# Side-chain requirements at a minibinder interface with a DUF6810 protein

The surface covered by the binder consisted mostly of β-strands, bordered by loops and helical segments, and presented aromatic side chains among polar and charged ones. It belonged to a bacterial DUF6810 domain-containing protein, of which the sequence below may represent a single domain.

Target sequence: MKRILLITLLILVFACGEETSSSSENTPVKKITDSGKKFSIENLKKIGFKQNYEYKVEDLPGAVSAYFGFMKNDLGEPEDYEIRFYSNHSDAVQKGKQYVDNATGENGCISKDCALWKEDLKHRIQMYDLGTLYPKYMNYIVHNNFILMCPGYTESEALIKCTIVIEKLNQ

Starting binder, 66 residues: MNERLFELAEKYFEDKISPEEIDELMSYLLDDPDLLEVISEEYPDEDMDDLYYFYESRVERDRYNQ

The two are predicted to dock like this:
Amino acid sequence: MKRILLITLLILVFACGEETSSSSENTPVKKITDSGKKFSIENLKKIGFKQNYEYKVEDLPGAVSAYFGFMKNDLGEPEDYEIRFYSNHSDAVQKGKQYVDNATGENGCISKDCALWKEDLKHRIQMYDLGTLYPKYMNYIVHNNFILMCPGYTESEALIKCTIVIEKLNQ
Amino acid sequence: MNERLFELAEKYFEDKISPEEIDELMSYLLDDPDLLEVISEEYPDEDMDDLYYFYESRVERDRYNQ
């Protein structure tokens, strides 16, 4: 009786325990989230976003507005962000995601030949050692009605910076 | 001269500056970057690192888009 119960219990515990443990160390951060709230640039400004430039979005399908600016990290150093606002979450995902996929990450476009949205393209490019060019924004989060594009040298670093901003916004 | 500069800087720090006034402020700073120090001396309690980073971002954009 005790030996049979141990075997059955181990199988169930491993399935549940592994999922719980994975969420704390290796679980991918969700890049598409919706809390049901609608945000504006003023919400970002209240948590320290400093707007530097407002884009014209006529050639960015579905976008209502888009901004370039910066926020200070925990060391007080300014870091660049781009924020694209949509009418709702569905528009951000269905119309905005393909454009931000094109502009971000290790495989993001860094030339006018492949960029879907060309306005201010040079400001979405950074130079690494030895002169190699990569996107300045290595990752993004689609949250509610906006997309936040985040800086970093890797997709993982940039995603962490995105999550920090989204957490501040929702506190 | 400095009167207009300080008016614009105050509006910047208070987050009440219009897009046209931002462009005017940046035009003065692009012509004479030493004015950043002039603003710093007049407003020692304001976040000059914020204004400096803002200015440098506009310098970079101006160089590559123009």

The binder initially met this surface mainly through its fourth helix, which ran from target residues F70 and P78 past N52 and F68 to D120, K122 and H123. Binder Y12, in the first helix, lay against target K50, and binder D47, in a loop, paired with target K72.

Each design in the series was ranked against the best one preceding it, termed the reference. All structures and binding effects were model predictions, and experiments might show otherwise.

## The fourth helix near target F68 and D80

The mutation S57K was expected to improve binding greatly. The original serine, midway along the fourth helix, had only grazed target N52, F68 and H123. The longer lysine lay against F68 and formed a salt bridge with target D80, although it also approached the like charge of target K136. Its reach probably mattered, since lysine can rest its methylene groups on a ring while carrying its charge to polar surroundings. This design became the reference.

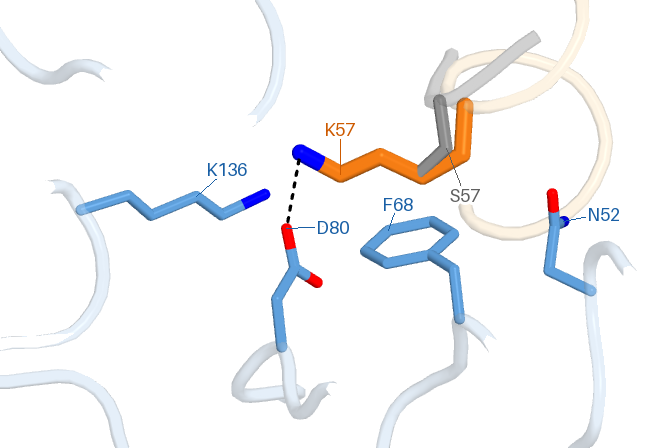
S57K beside target N52, F68, D80 and K136, with the old side chain in gray, the new one in orange and target residues in blue. Throughout, dashed lines are the polar contacts of just the one model drawn; the discussion ignores those that don't recur across predictions.

The Y53F variant was predicted to associate far less readily than the reference. Binder Y53 had rested on target F70 and P78 and hydrogen-bonded to D80, whereas the variant could not be placed reliably on the target. Because phenylalanine lacks only the hydroxyl, the bond to D80 was probably important. The tyrosine was retained.

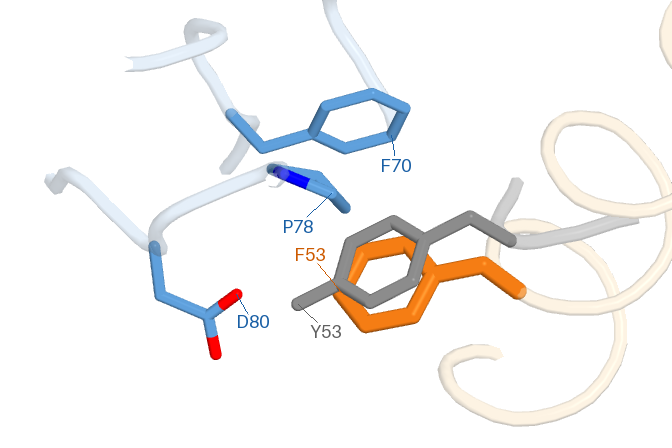
Y53F on the binder, with target F70, P78 and D80.

Once K57Y was made, the modelled binder gripped the target far more loosely. No dependable binding arrangement emerged, so the tyrosine's contacts could not be assigned. A rigid, uncharged ring may have been poorly suited to the space between target F68 and D80 that the flexible lysine had occupied. K57 remained.

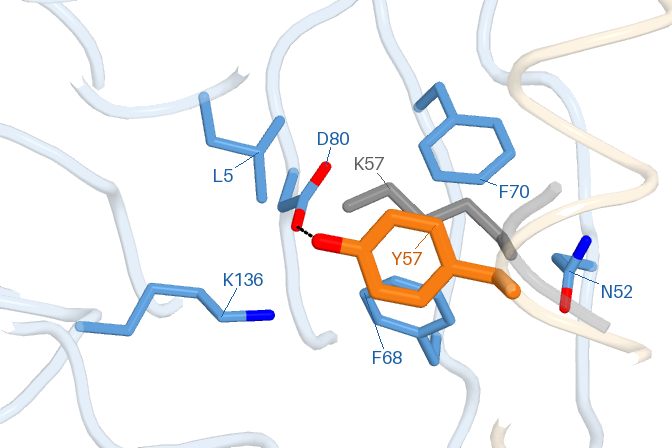
K57Y among target residues including N52, F68, F70, D80 and K136.

## Around target K45 to Y53

As for D15N with F54A, the binder ended up with much better predicted binding. In the loop after the first helix, D15 had formed a salt bridge with target K50. The neutral N15 instead hydrogen-bonded to the backbone of target K45 and F49 and lay against K45 and K50; an amide can donate hydrogen bonds, which a charged carboxylate cannot. In the fourth helix, A54 gave up the phenylalanine's packing against target K50, Q51 and N52, but kept the F70 contact and the backbone hydrogen bond to N52.

Elsewhere, binder Y12 and I17 gained backbone hydrogen bonds to target K50 and K45, respectively, and binder P19 met Q51. Removing the bulky ring may have let this region settle closer, but neither mutation was tested alone. Both entered the reference.

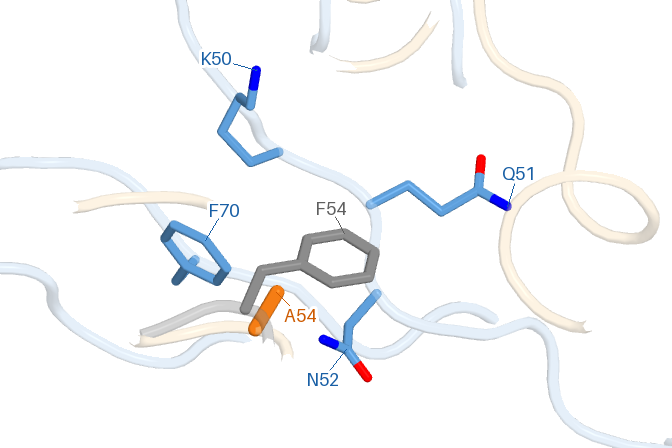
F54A with target K50, Q51, N52 and F70.

R61P was expected to weaken binding. The arginine had lain against target Y53 and paired with D120, whereas proline made no persistent contact. The binder shifted: its I17 and I22 gained contacts with target Q51 and N52, but R58 lost a hydrogen bond to N52 and Y64 left K122. Proline, which lacks a backbone amide hydrogen, may also have distorted the fourth helix. The mutation was not kept.

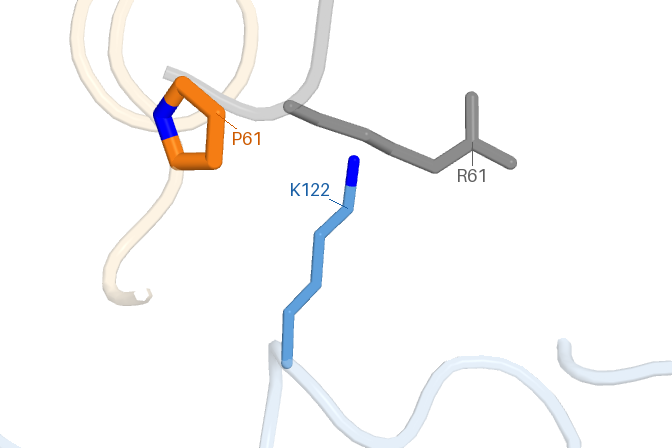
R61P near target K122, with the old binder laid onto the new pose.

The design combining A54E and R61I was predicted to associate far less readily, and the reference stood. It yielded no trustworthy placement on the target. Glutamate may have crowded a charge into the space beside target N52 and F70, while isoleucine could not reproduce the arginine's salt bridge with D120. The contributions of the two could not be separated.

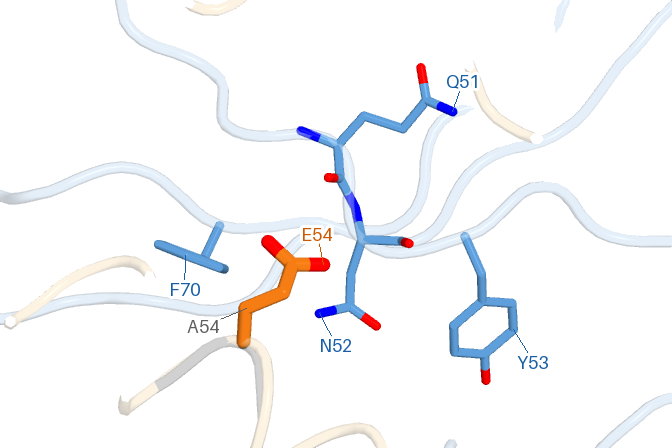
A54E with target Q51, N52, Y53 and F70, the variant laid onto the earlier design's pose.

## The edges near target K45 and K122

Once I17V and N65R were made, the binder was predicted to hold the target about as tightly as the reference did. Loop position 17 bonded to target K45 through the backbone, an interaction that valine preserved. Near the binder's C-terminus, R65 turned a marginal contact with target D120 into a salt bridge, and binder I22 also met N52. These additions brought no evident net benefit, perhaps because water competes for peripheral charges. Neither mutation was carried forward.

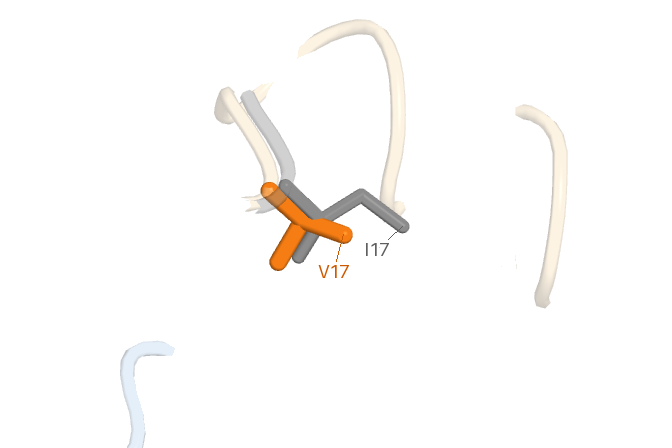
I17V in the binder loop, with no target residue close enough to be drawn.

As for E60Q with Y64L, computed binding ended up about the same, and the reference was unchanged. Position 60 only brushed target H123 as either an acid or an amide. Leucine at 64 lay against target K122 and H123 as tyrosine had, suggesting that this contact did not require a ring.

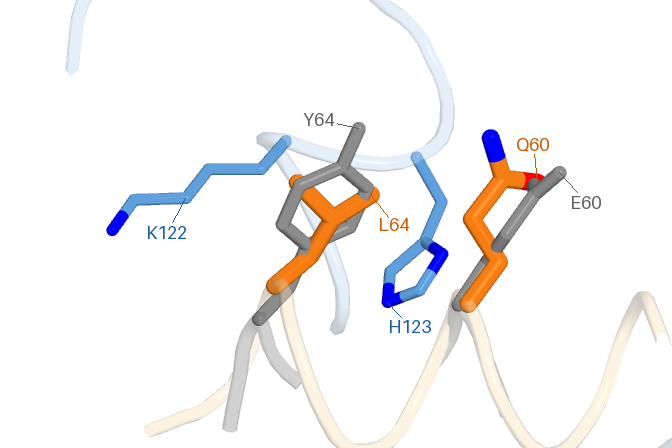
Y64L and E60Q with target K122 and H123.

## Around target N52, Y53 and F68

K57R was expected to leave binding essentially as it was. Arginine kept the packing against target F68 but lost both the salt bridge with D80 and the close approach to K136. The lost attraction and the relieved repulsion may have cancelled; in any case, the bridge itself appeared dispensable. Lysine stayed in the reference.

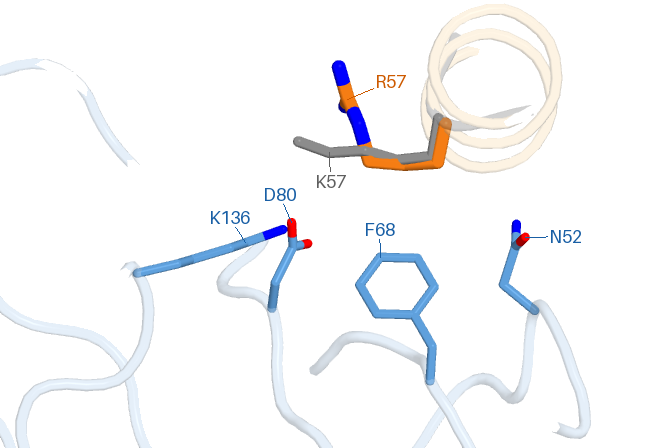
K57R with target N52, F68, D80 and K136.

The R61T variant was predicted to associate less readily and was set aside. Threonine touched and hydrogen-bonded to target H123, but the arginine's contacts with target Y53 and D120 disappeared, as did a hydrogen bond from binder R58 to N52. The short side chain apparently could not reach across this part of the surface.

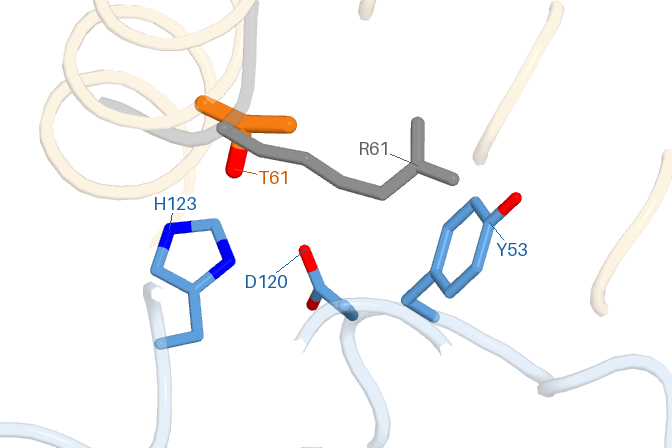
R61T with target Y53, D120 and H123.

With R58K in place, the modelled grip was looser than that of the reference. From the fourth helix, R58 had hydrogen-bonded to target N52, including its backbone, and lain against N52 and Y53. Lysine scarcely reached N52, and binder P19 lost contact with Q51. Since the charge was conserved, the flat guanidinium group and its multiple hydrogen-bond donors were the likely requirement. R58 was retained.

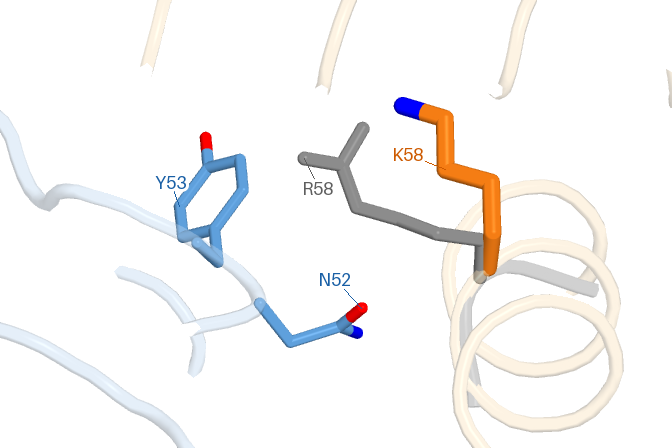
R58K with target N52 and Y53.

As for P19L, in the second helix, the binder ended up with much the same predicted affinity. Leucine added target Y53 to the proline's contacts with Q51 and E54, but binder Y12 ceased to pack against K50. The gain and loss may have balanced, and proline remained.

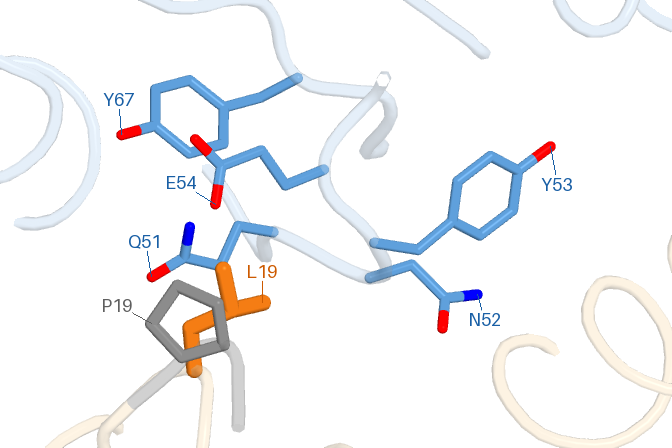
P19L with target Q51, N52, Y53, E54 and Y67.

## Across the face, from target K45 to H123

K16R and Y64F together were expected to leave binding about as it was, and neither was adopted. Loop position 16 only skimmed target K45 with either side chain. Phenylalanine at 64 preserved the packing against target K122 and H123, so this tyrosine's hydroxyl, unlike that of binder Y53, seemed unnecessary.

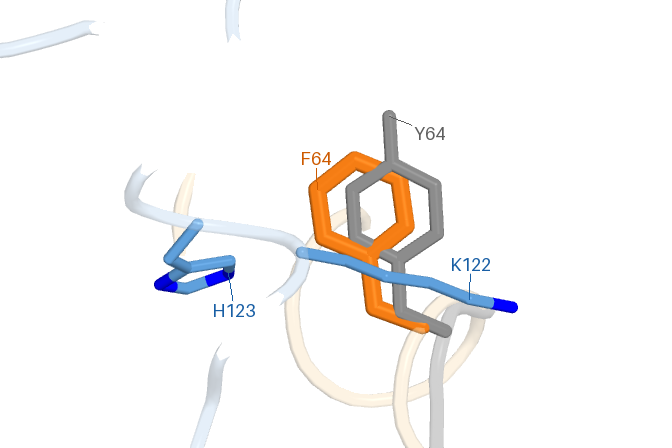
Y64F with target K122 and H123.

The R58S design was computed to associate less readily than the reference. Serine still hydrogen-bonded to target N52, but lost the bond to its backbone and the packing against target N52 and Y53. Binder A54 also lost its backbone hydrogen bond to N52. A small polar group therefore seemed unable to replace the combined bonding and packing of arginine, which was kept.

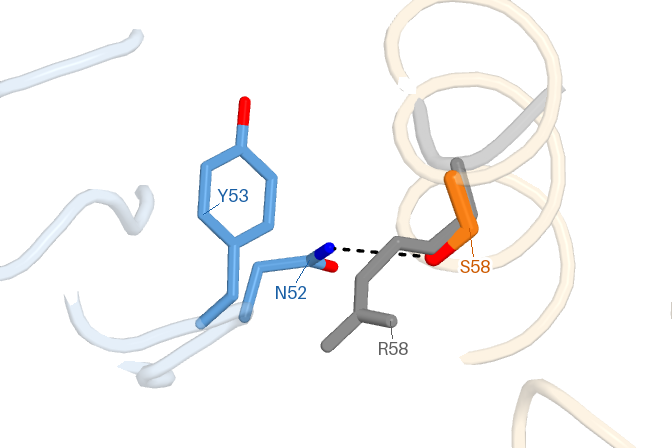
R58S with target N52 and Y53.

Once D50A and R61Q were made, the binder was predicted to hold the target more loosely. Early in the fourth helix, A50 still touched target F70 but lacked the aspartate's salt bridge with K72 and its contact with K50. Q61 lay against target H123 in place of Y53 and D120. Either set of losses could have accounted for the result, and the reference stood.

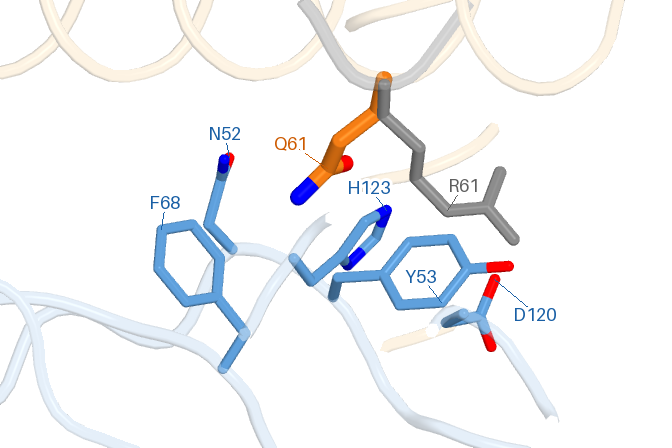
R61Q with target N52, Y53, F68, D120 and H123.

As for R61F, the binder ended up with better predicted binding. Phenylalanine surrendered the salt bridge with target D120 but kept the contact with target Y53 and added F68 and H123. Binder I22 also met N52, although that contact had appeared before without an improvement. Fitting a ring among these aromatic side chains apparently outweighed the lost charge pair. Proline, threonine and glutamine had all given up that pair while also losing target Y53. This design became the reference.

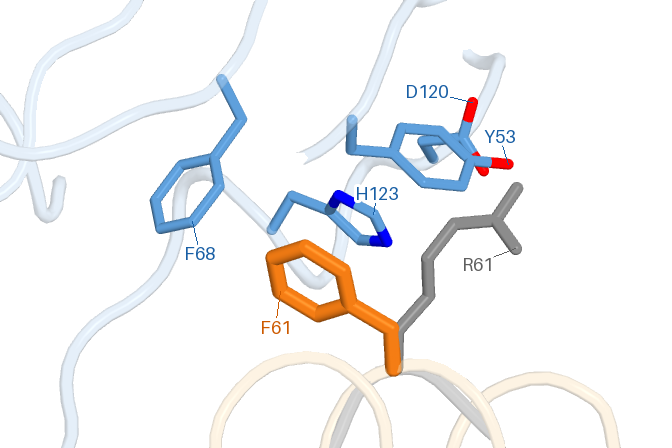
R61F with target Y53, F68, D120 and H123.

Y12F with F61L was expected to weaken binding. F12 lost the tyrosine's backbone hydrogen bond to target K50 and hardly touched that residue. L61 kept target F68 and H123 but no longer reached Y53. This was consistent with a role for target Y53, although the change at position 12 could also have been responsible. Neither mutation was kept.

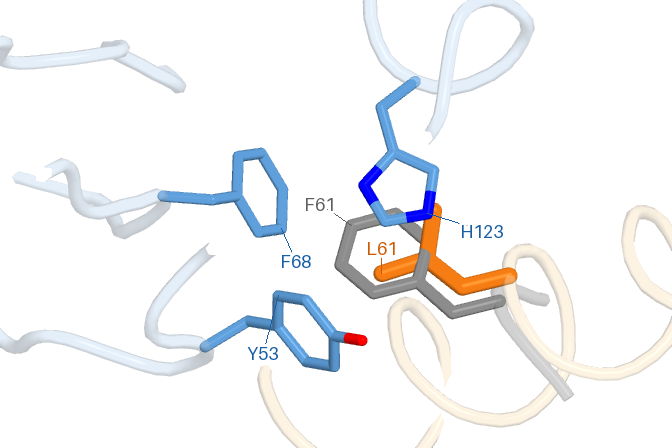
F61L with target Y53, F68 and H123.

## The interface as a whole

The highest-ranked design carried D15N, F54A, S57K and R61F. It was predicted to bind far better than the starting design, and its interface was modelled with confidence.

Final binder sequence: MNERLFELAEKYFENKISPEEIDELMSYLLDDPDLLEVISEEYPDEDMDDLYYAYEKRVEFDRYNQ

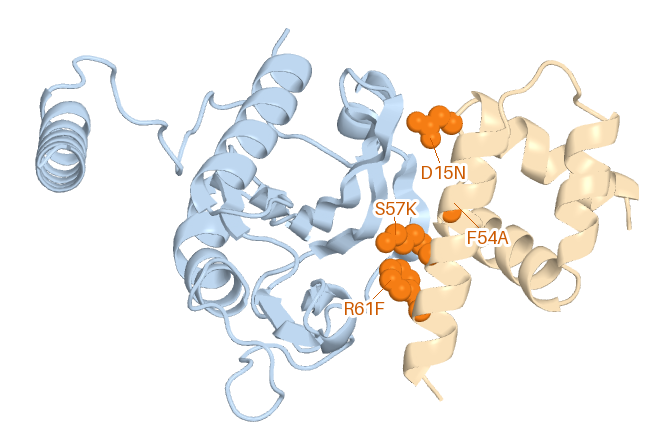
The whole final complex, with the target in pale blue, the binder in pale orange and side chains that differ from the start as orange spheres.

The predictions favored an interface carried by the binder's fourth helix. Position 53 called for tyrosine, with its ring on target F70 and P78 and its hydroxyl available to D80. Position 57 suited a long, flexible, positive side chain against F68, either lysine or arginine. Arginine was preferred at 58 for bonding and packing at target N52, and phenylalanine at 61 for spanning target Y53, F68 and H123.

Asparagine at 15 and alanine at 54 were favored as a pair, accompanied by backbone hydrogen bonds along target K45 to N52. Keeping binder Y12 and D50 was also supported, though only by double mutations. Binder positions 16, 17, 19, 60, 64 and 65 tolerated the substitutions tried without clear gain.

The predictions argued against removing the hydroxyl at binder position 53, placing tyrosine at 57, substituting lysine or serine at 58, or using proline or threonine at 61. They also disfavored glutamate at 54 combined with isoleucine at 61. Overall, they rewarded close aromatic packing and well-placed hydrogen bonds more consistently than additional salt bridges.